A nanobody against a bacterial plasmid stabilization system protein

We began with a nanobody of 119 residues, modelled against a bacterial plasmid stabilization system protein.

Target sequence: MYRLVITPNFEDDIKNFVSSHPELKEKLIKSLKELLSDPDHPSLRTHKLGNNSEWSISIDMATRIIFDIKGDEIVLIHIGTHDEVYRP

Starting nanobody: QVQLQESGGGLVQAGGSLRLSCAASGFFLWLREMGWYRQAPGKEREFVAAITIIDRTNYADSVKGRFTISRDNAKNTVYLQMNSLKPEDTAVYYCAAKGPGSPRIFAYWGQGTQVTVSS

Predicted complex (target, then binder):
């Protein structure tokens, strides 16, 4: 089982996201539970991004979480729409 | 300004029940493992119960079957339902949360709420 690492920056991102999308809060919680239990669960649509070590899961058709896997830790990096999570 | 605030303590007769609440502010408690600890006079603080992000629970042997930890993510609150209370459950009960970046350490603590169980 993986352990979740929450950075202060990600905690701010998730607060802003939930404030803007309160209807997605339960899906977000469910997706994080699934990620920690089984990152390969089909509903997550987990995949590796580009040339770096980062991964993506889908919360719904438009919303993604970006994370890194370090040993048995999952480090959450960013949440938002597809365009928002890939912008510099 | 992370804060944890316990409530619901008090005086109860043996065999009775109490429900403790811990309201979190400054963070989403559902992103953290949460726990309850207690400290009786003259004793070290001891583990009571914990709940993980995926809602798996763990209990000290002395309370298993009598106490239930739960959370309400909408209210950003964790609870401890205490049934079949005994005089040895008398203690100050503390809510705790694991800190950021280190999932092994309970870094945030409330001020505690007194539970007194009379025989």
């Amino acid at each position: 089982m993986y352990r979740l690492v929450i950075t202060p920056n990600f905690e701010d991102d998730i607060k802003n996201f939930v404030s803007s999308h309160p209807e997605l809060k339960e899906k977000l919680i469910k997706s994080l539970k699934e990620l920690l239990s089984d990152p390969d669960h089909p509903s997550l649509r987990t995949h590796k991004l580009g040339n770096n070590s980062e991964w993506s899961i889908s919360i719904d058709m438009a919303t993604r979480i970006i994370f890194d896997i370090k040993g048995d830790e999952i480090v959450l990096i960013h949440i938002g729409t597809h365009d928002e999570v890939y912008r510099p | 300004q992370v804060q944890l605030q316990e409530s619901g303590g008090g005086l109860v007769q043996a065999g009775g029940s109490l429900r403790l609440s811990c309201a979190a502010s400054g963070f989403f408690l559902w992103l953290r493992e949460m726990g309850w600890y207690r400290q009786a006079p003259g004793k070290e603080r001891e583990f009571v119960a914990a709940i993980t992000i995926i809602d798996r629970t763990n209990y000290a042997d002395s309370v298993k079957g009598r106490f239930t930890i739960s959370r309400d993510n909408a209210k950003n609150t964790v609870y401890l339902q205490m049934n079949s209370l005994k005089p040895e459950d008398t203690a100050v009960y503390y809510c705790a949360a694991k800190g950021p970046g280190s999932p092994r350490i309970f870094a945030y603590w409330g001020q505690g709420t007194q539970v007194t169980v009379s025989s």

Numbering ran sequentially along each chain. In the binder's CDR1, F28, W30 and L31 gathered around target I14, and R32 paired with target E11. In CDR2, I53 and I54 rested against target L36, while D55 paired with target K33. CDR3 brought R104 close to a like charge, target R3. All the structures and outcomes here were computed, and none was confirmed by experiment.

Variant 1. The model said that D to Q at position 55 weakened the interface. In CDR2, aspartate had formed a salt bridge with target K33, which neutral glutamine could not reproduce. The variant could not be placed reliably, and the start remained the running best.

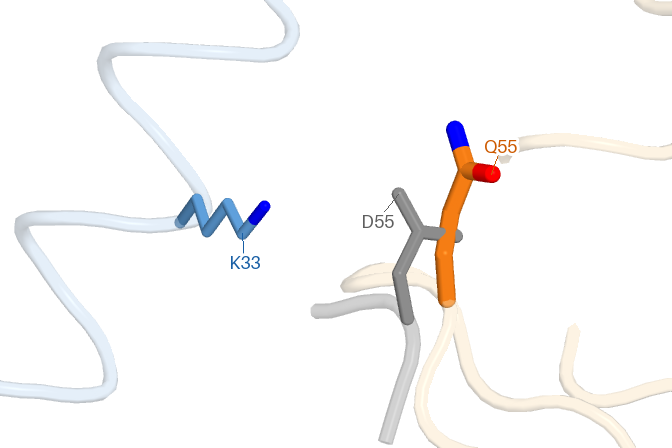
D to Q at position 55 beside target K33, with the old side chain gray, the new one orange and target residues blue. Only one of the repeated predictions is pictured each time, with dashes for its possible hydrogen bonds; some don't hold up in repeat predictions, and the text doesn't count them.

Variant 2. As a variant of the running best, P to M at position 100 was predicted to bind about equally well. This CDR3 proline had only grazed target I6, whereas the longer methionine reached target P8 and E11. The added contact brought no clear benefit, so proline stayed.

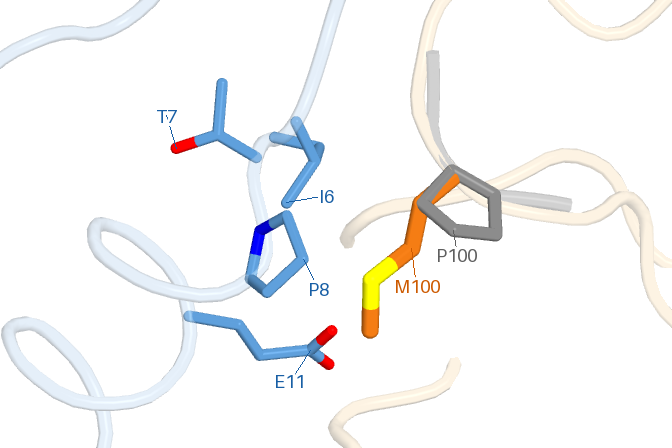
P to M at position 100, with target I6, T7, P8 and E11.

Variant 3. Introduced together, F to I at position 27 and D to I at position 55 compromised the predicted affinity. F27 in CDR1 had brushed target E11 and K15, and D55 had paired with target K33. No dependable pose emerged. Losing the charge was a plausible cause, but the replacements were not separated, and neither was kept.

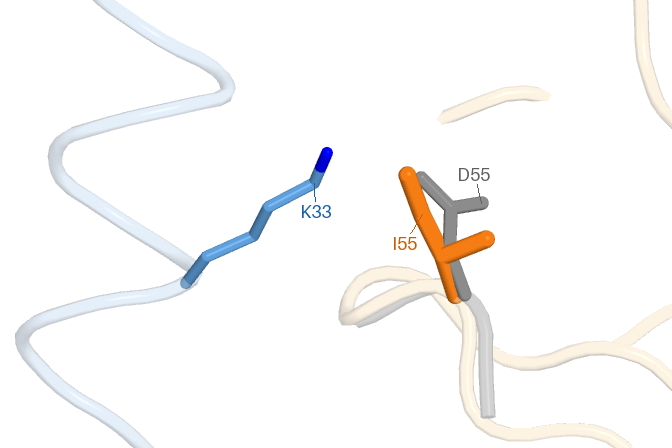
D to I at position 55, with target K33.

Variant 4. For G to R at position 101, the expected effect on affinity was strongly beneficial. Glycine in CDR3 had scarcely met target V5 and I6. Arginine lay against target P8, formed a salt bridge with target E11 and hydrogen-bonded to the backbone of target I6. Binder P100 also gained a backbone hydrogen bond with target I6, and binder R104 a salt bridge with target D72, suggesting that the long, positive side chain helped seat the whole loop. This became the running best.

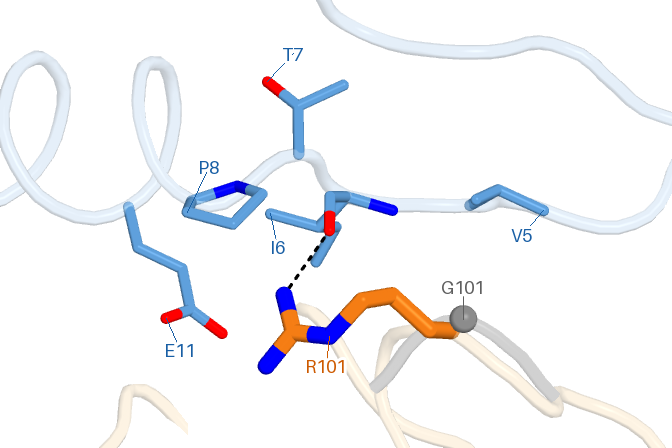
G to R at position 101, with target I6, P8 and E11.

Variant 5. Looking at W to F at position 30, the computed binding verdict was favorable. This CDR1 tryptophan had contacted target I14, V18, K25, L28, I29 and L32, and phenylalanine gave up I14 and V18. The smaller ring may have fitted this largely hydrophobic, helical surface more comfortably. F30 was carried forward.

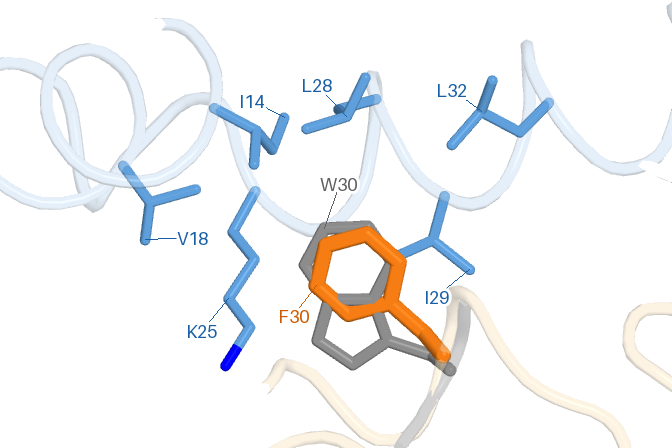
W to F at position 30, among target I14, V18, K25, L28, I29 and L32.

Variant 6. Modeling suggested that, with F to Y at position 30, the binder lost a great deal of affinity. Tyrosine still met target K25 and I29 but lost target L28 and L32. Its hydroxyl was probably hard to accommodate near those leucines, and F30 stayed.

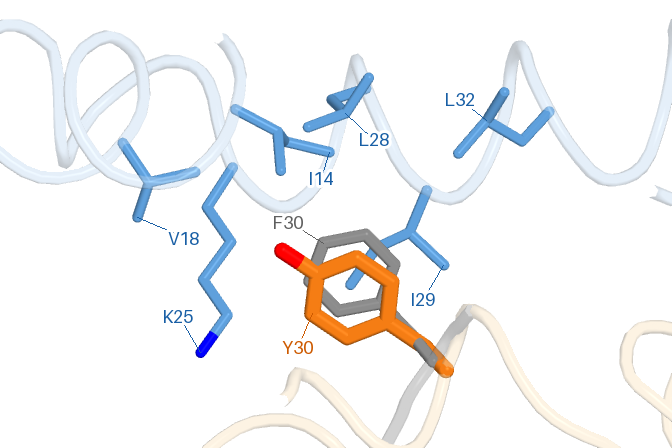
F to Y at position 30, with target K25, L28, I29 and L32.

Variant 7. According to the model, D to Q at position 55, now made alongside F30 and R101, weakened the interface. The salt bridge with target K33 dwindled to a glancing contact, which pointed to the negative charge as the useful feature. Aspartate was retained.

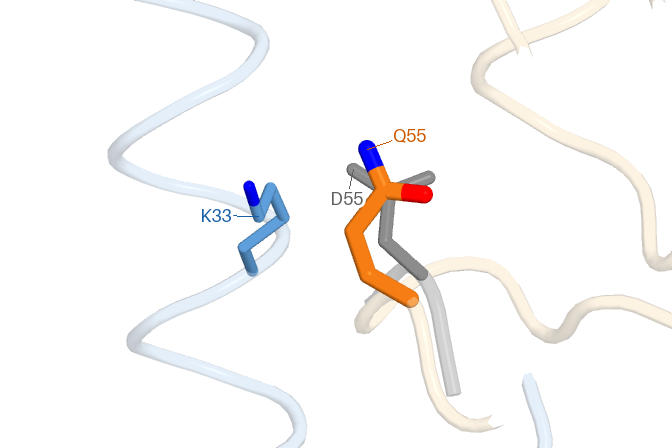
D to Q at position 55, next to target K33.

Variant 8. The variant with P to L at position 100 was a much weaker predicted binder than the running best. Leucine still touched target I6, but proline's backbone hydrogen bond to it was gone. Binder R101 also lost its hydrogen bond to that residue, and binder R104 a salt bridge with target E73. In this sequence, proline's rigidity may have steadied CDR3, and the replacement was set aside.

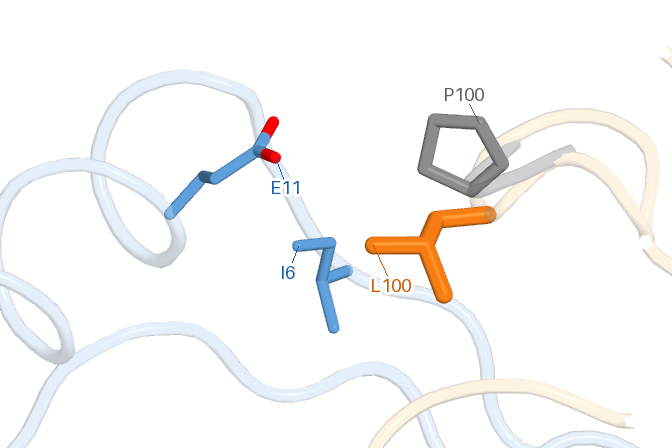
P to L at position 100, with target I6 and E11.

Variant 9. Introduced into CDR3, G to S at position 99 lowered the modelled affinity. Neither residue made lasting contact with the target. Elsewhere, binder G26 gained a backbone hydrogen bond to target K15, and binder F30 reached target I14, so the contacts did not explain the decline. Glycine stayed.

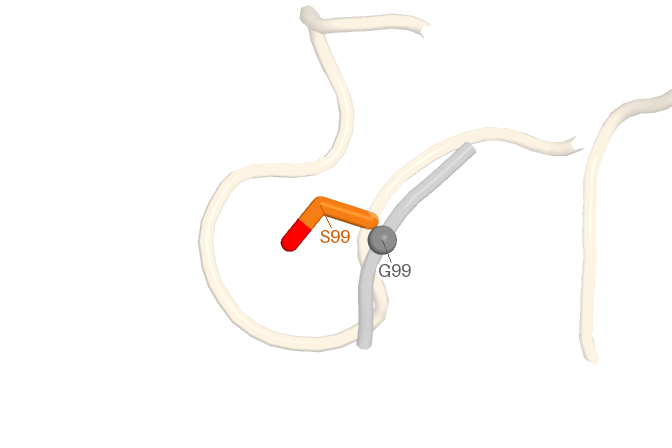
G to S at position 99, with no target residue near enough to draw.

Variant 10. The predicted effect of R to F at position 104 was severely detrimental to affinity. Although close to positive target R3, this CDR3 arginine had formed salt bridges with target D72 and E73. Phenylalanine kept only the packing against R3, and binder R101 lost its hydrogen bond to target I6. Attraction to the acidic pair apparently outweighed any repulsion, and R104 remained.

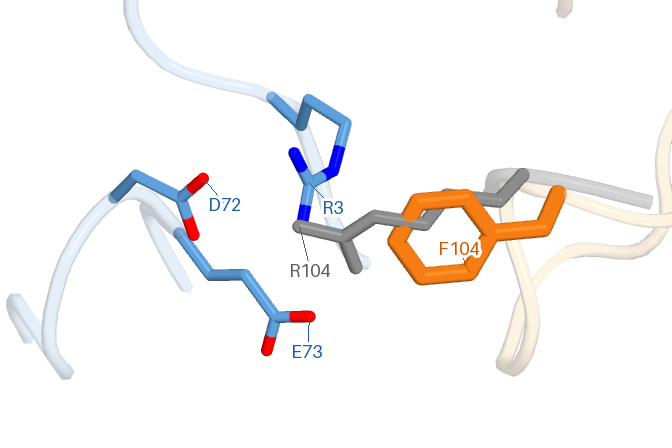
R to F at position 104, with target R3, D72 and E73.

Variant 11. For L to I at position 31, the modelled binding verdict was sharply unfavorable. This CDR1 side chain traded target I14 for target I6, while binder R101 lost its hydrogen bond to the latter. Both isomers were hydrophobic, so branching nearer the backbone probably spoiled the fit. Leucine was kept.

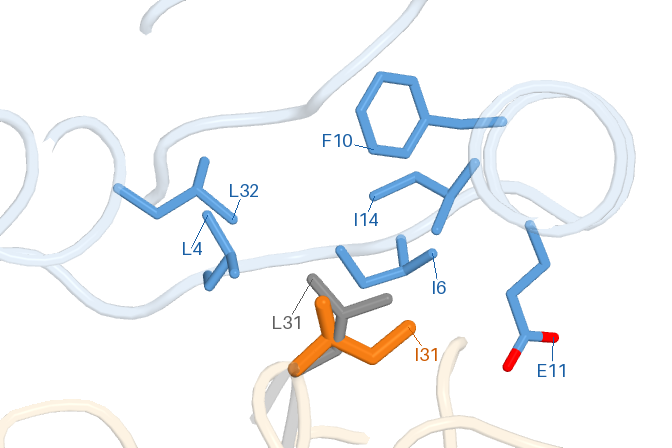
L to I at position 31, with target residues including I6 and I14.

Variant 12. Modeling suggested that, with T to M at position 52 and R to W at position 104, the binder lost much of its affinity. In CDR2, threonine had made no consistent contact, and methionine merely skimmed target M1. Tryptophan lay against target R3 and E73 without arginine's salt bridges. That echoed variant 10, although neither replacement could be blamed alone. Both were dropped.

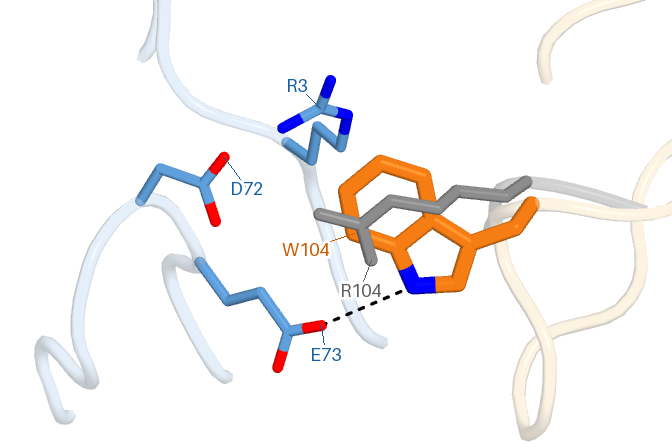
R to W at position 104, with target R3, D72 and E73.

Variant 13. The model said that I to D at position 53 greatly weakened the interface. This CDR2 isoleucine had nestled against target L4 and L36, and aspartate kept only L36. Placing a charge against these nonpolar side chains was likely costly, and isoleucine stayed.

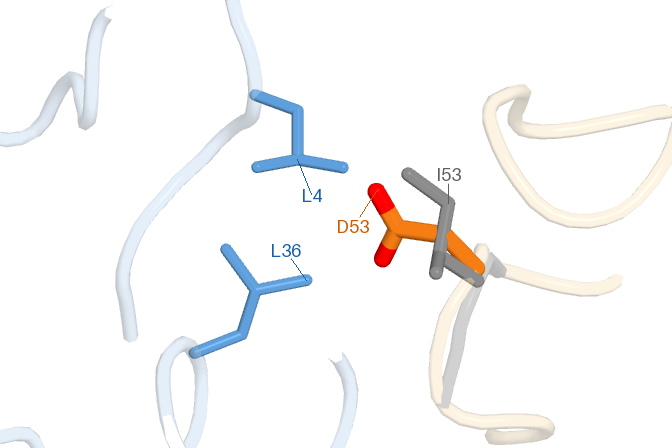
I to D at position 53, with target L4 and L36.

Variant 14. The variant combining R to V at position 32 with P to L at position 100 was a stronger predicted binder than the running best. In CDR1, R32 by then hardly reached target E11, and valine made no regular contact. L100 preserved the backbone hydrogen bond and packing with target I6 and added contact with target E11. Binder F30 gained target I14 and binder P103 gained target L4, although binder R101 lost its hydrogen bond to target I6. Leucine alone had fared badly in variant 8, so removing the bulky R32 may have made room for it. Valine was never tried alone, and the pair was carried forward together.

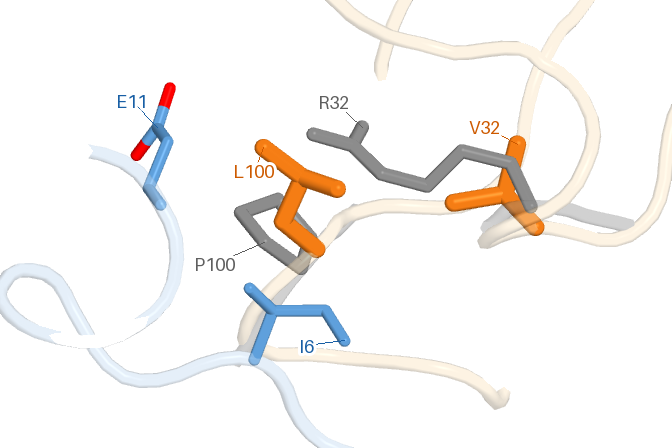
R to V at position 32 and P to L at position 100, with target I6 and E11.

Variant 15. Introduced into the binder, I to V at position 53 roughly conserved the predicted affinity. Valine held target L36 and lost target L4, just as aspartate had, suggesting that charge had been the trouble in variant 13. With no clear gain, the running best kept isoleucine.

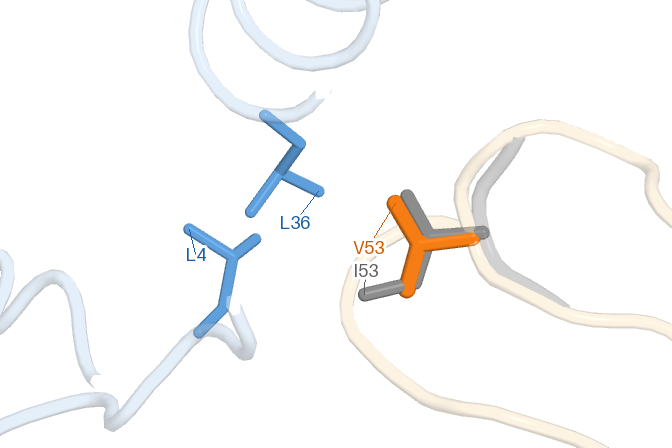
I to V at position 53, with target L4 and L36.

Variant 16. For R to Y at position 101, the computed effect on affinity was detrimental. Tyrosine spread over target I6, T7 and P8, but offered target E11 a hydrogen bond in place of the salt bridge. Binder L31 also lost target I6, and binder L100 lost target E11. The ring's broader contact apparently could not compensate, so arginine stayed.

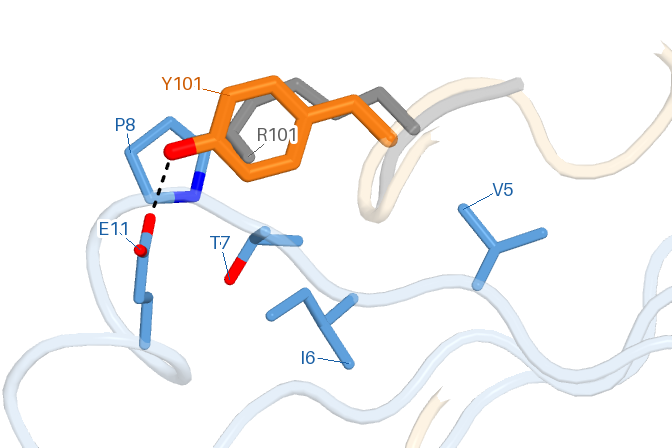
R to Y at position 101, with target I6, T7, P8 and E11.

The best design overall was variant 14, carrying F30, V32, L100 and R101. It ranked far above the start, with a confidently predicted interface.

Final nanobody: QVQLQESGGGLVQAGGSLRLSCAASGFFLFLVEMGWYRQAPGKEREFVAAITIIDRTNYADSVKGRFTISRDNAKNTVYLQMNSLKPEDTAVYYCAAKGLRSPRIFAYWGQGTQVTVSS

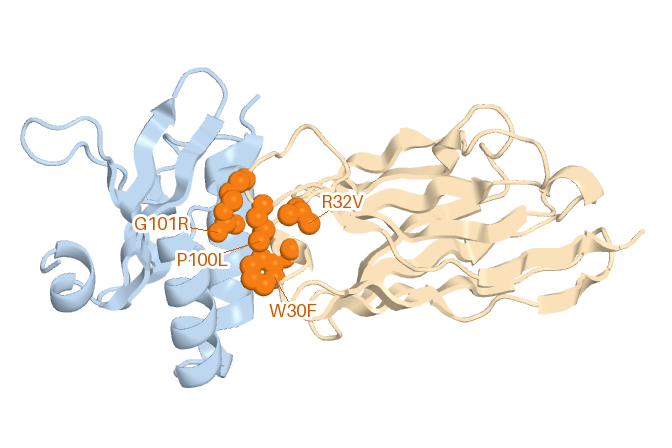
The whole final complex, with the target pale blue, the binder pale orange and the side chains that differ from the start as orange spheres.

So what did this target want from a binder? The predictions favored closely fitting hydrophobic side chains on its helices: phenylalanine at position 30 and leucine at 31, beside the unchanged F28, and isoleucine or valine at 53. Around these they favored complementary charges, with binder D55 facing target K33, R101 facing target E11, and R104 facing target D72 and E73. Position 100 supplied a backbone hydrogen bond to target I6, and leucine there was favored only alongside V32. The predictions argued against a hydroxyl on the ring at 30, isoleucine at 31, a negative charge at 53, serine at 99, and giving up the charges at 55, 101 or 104.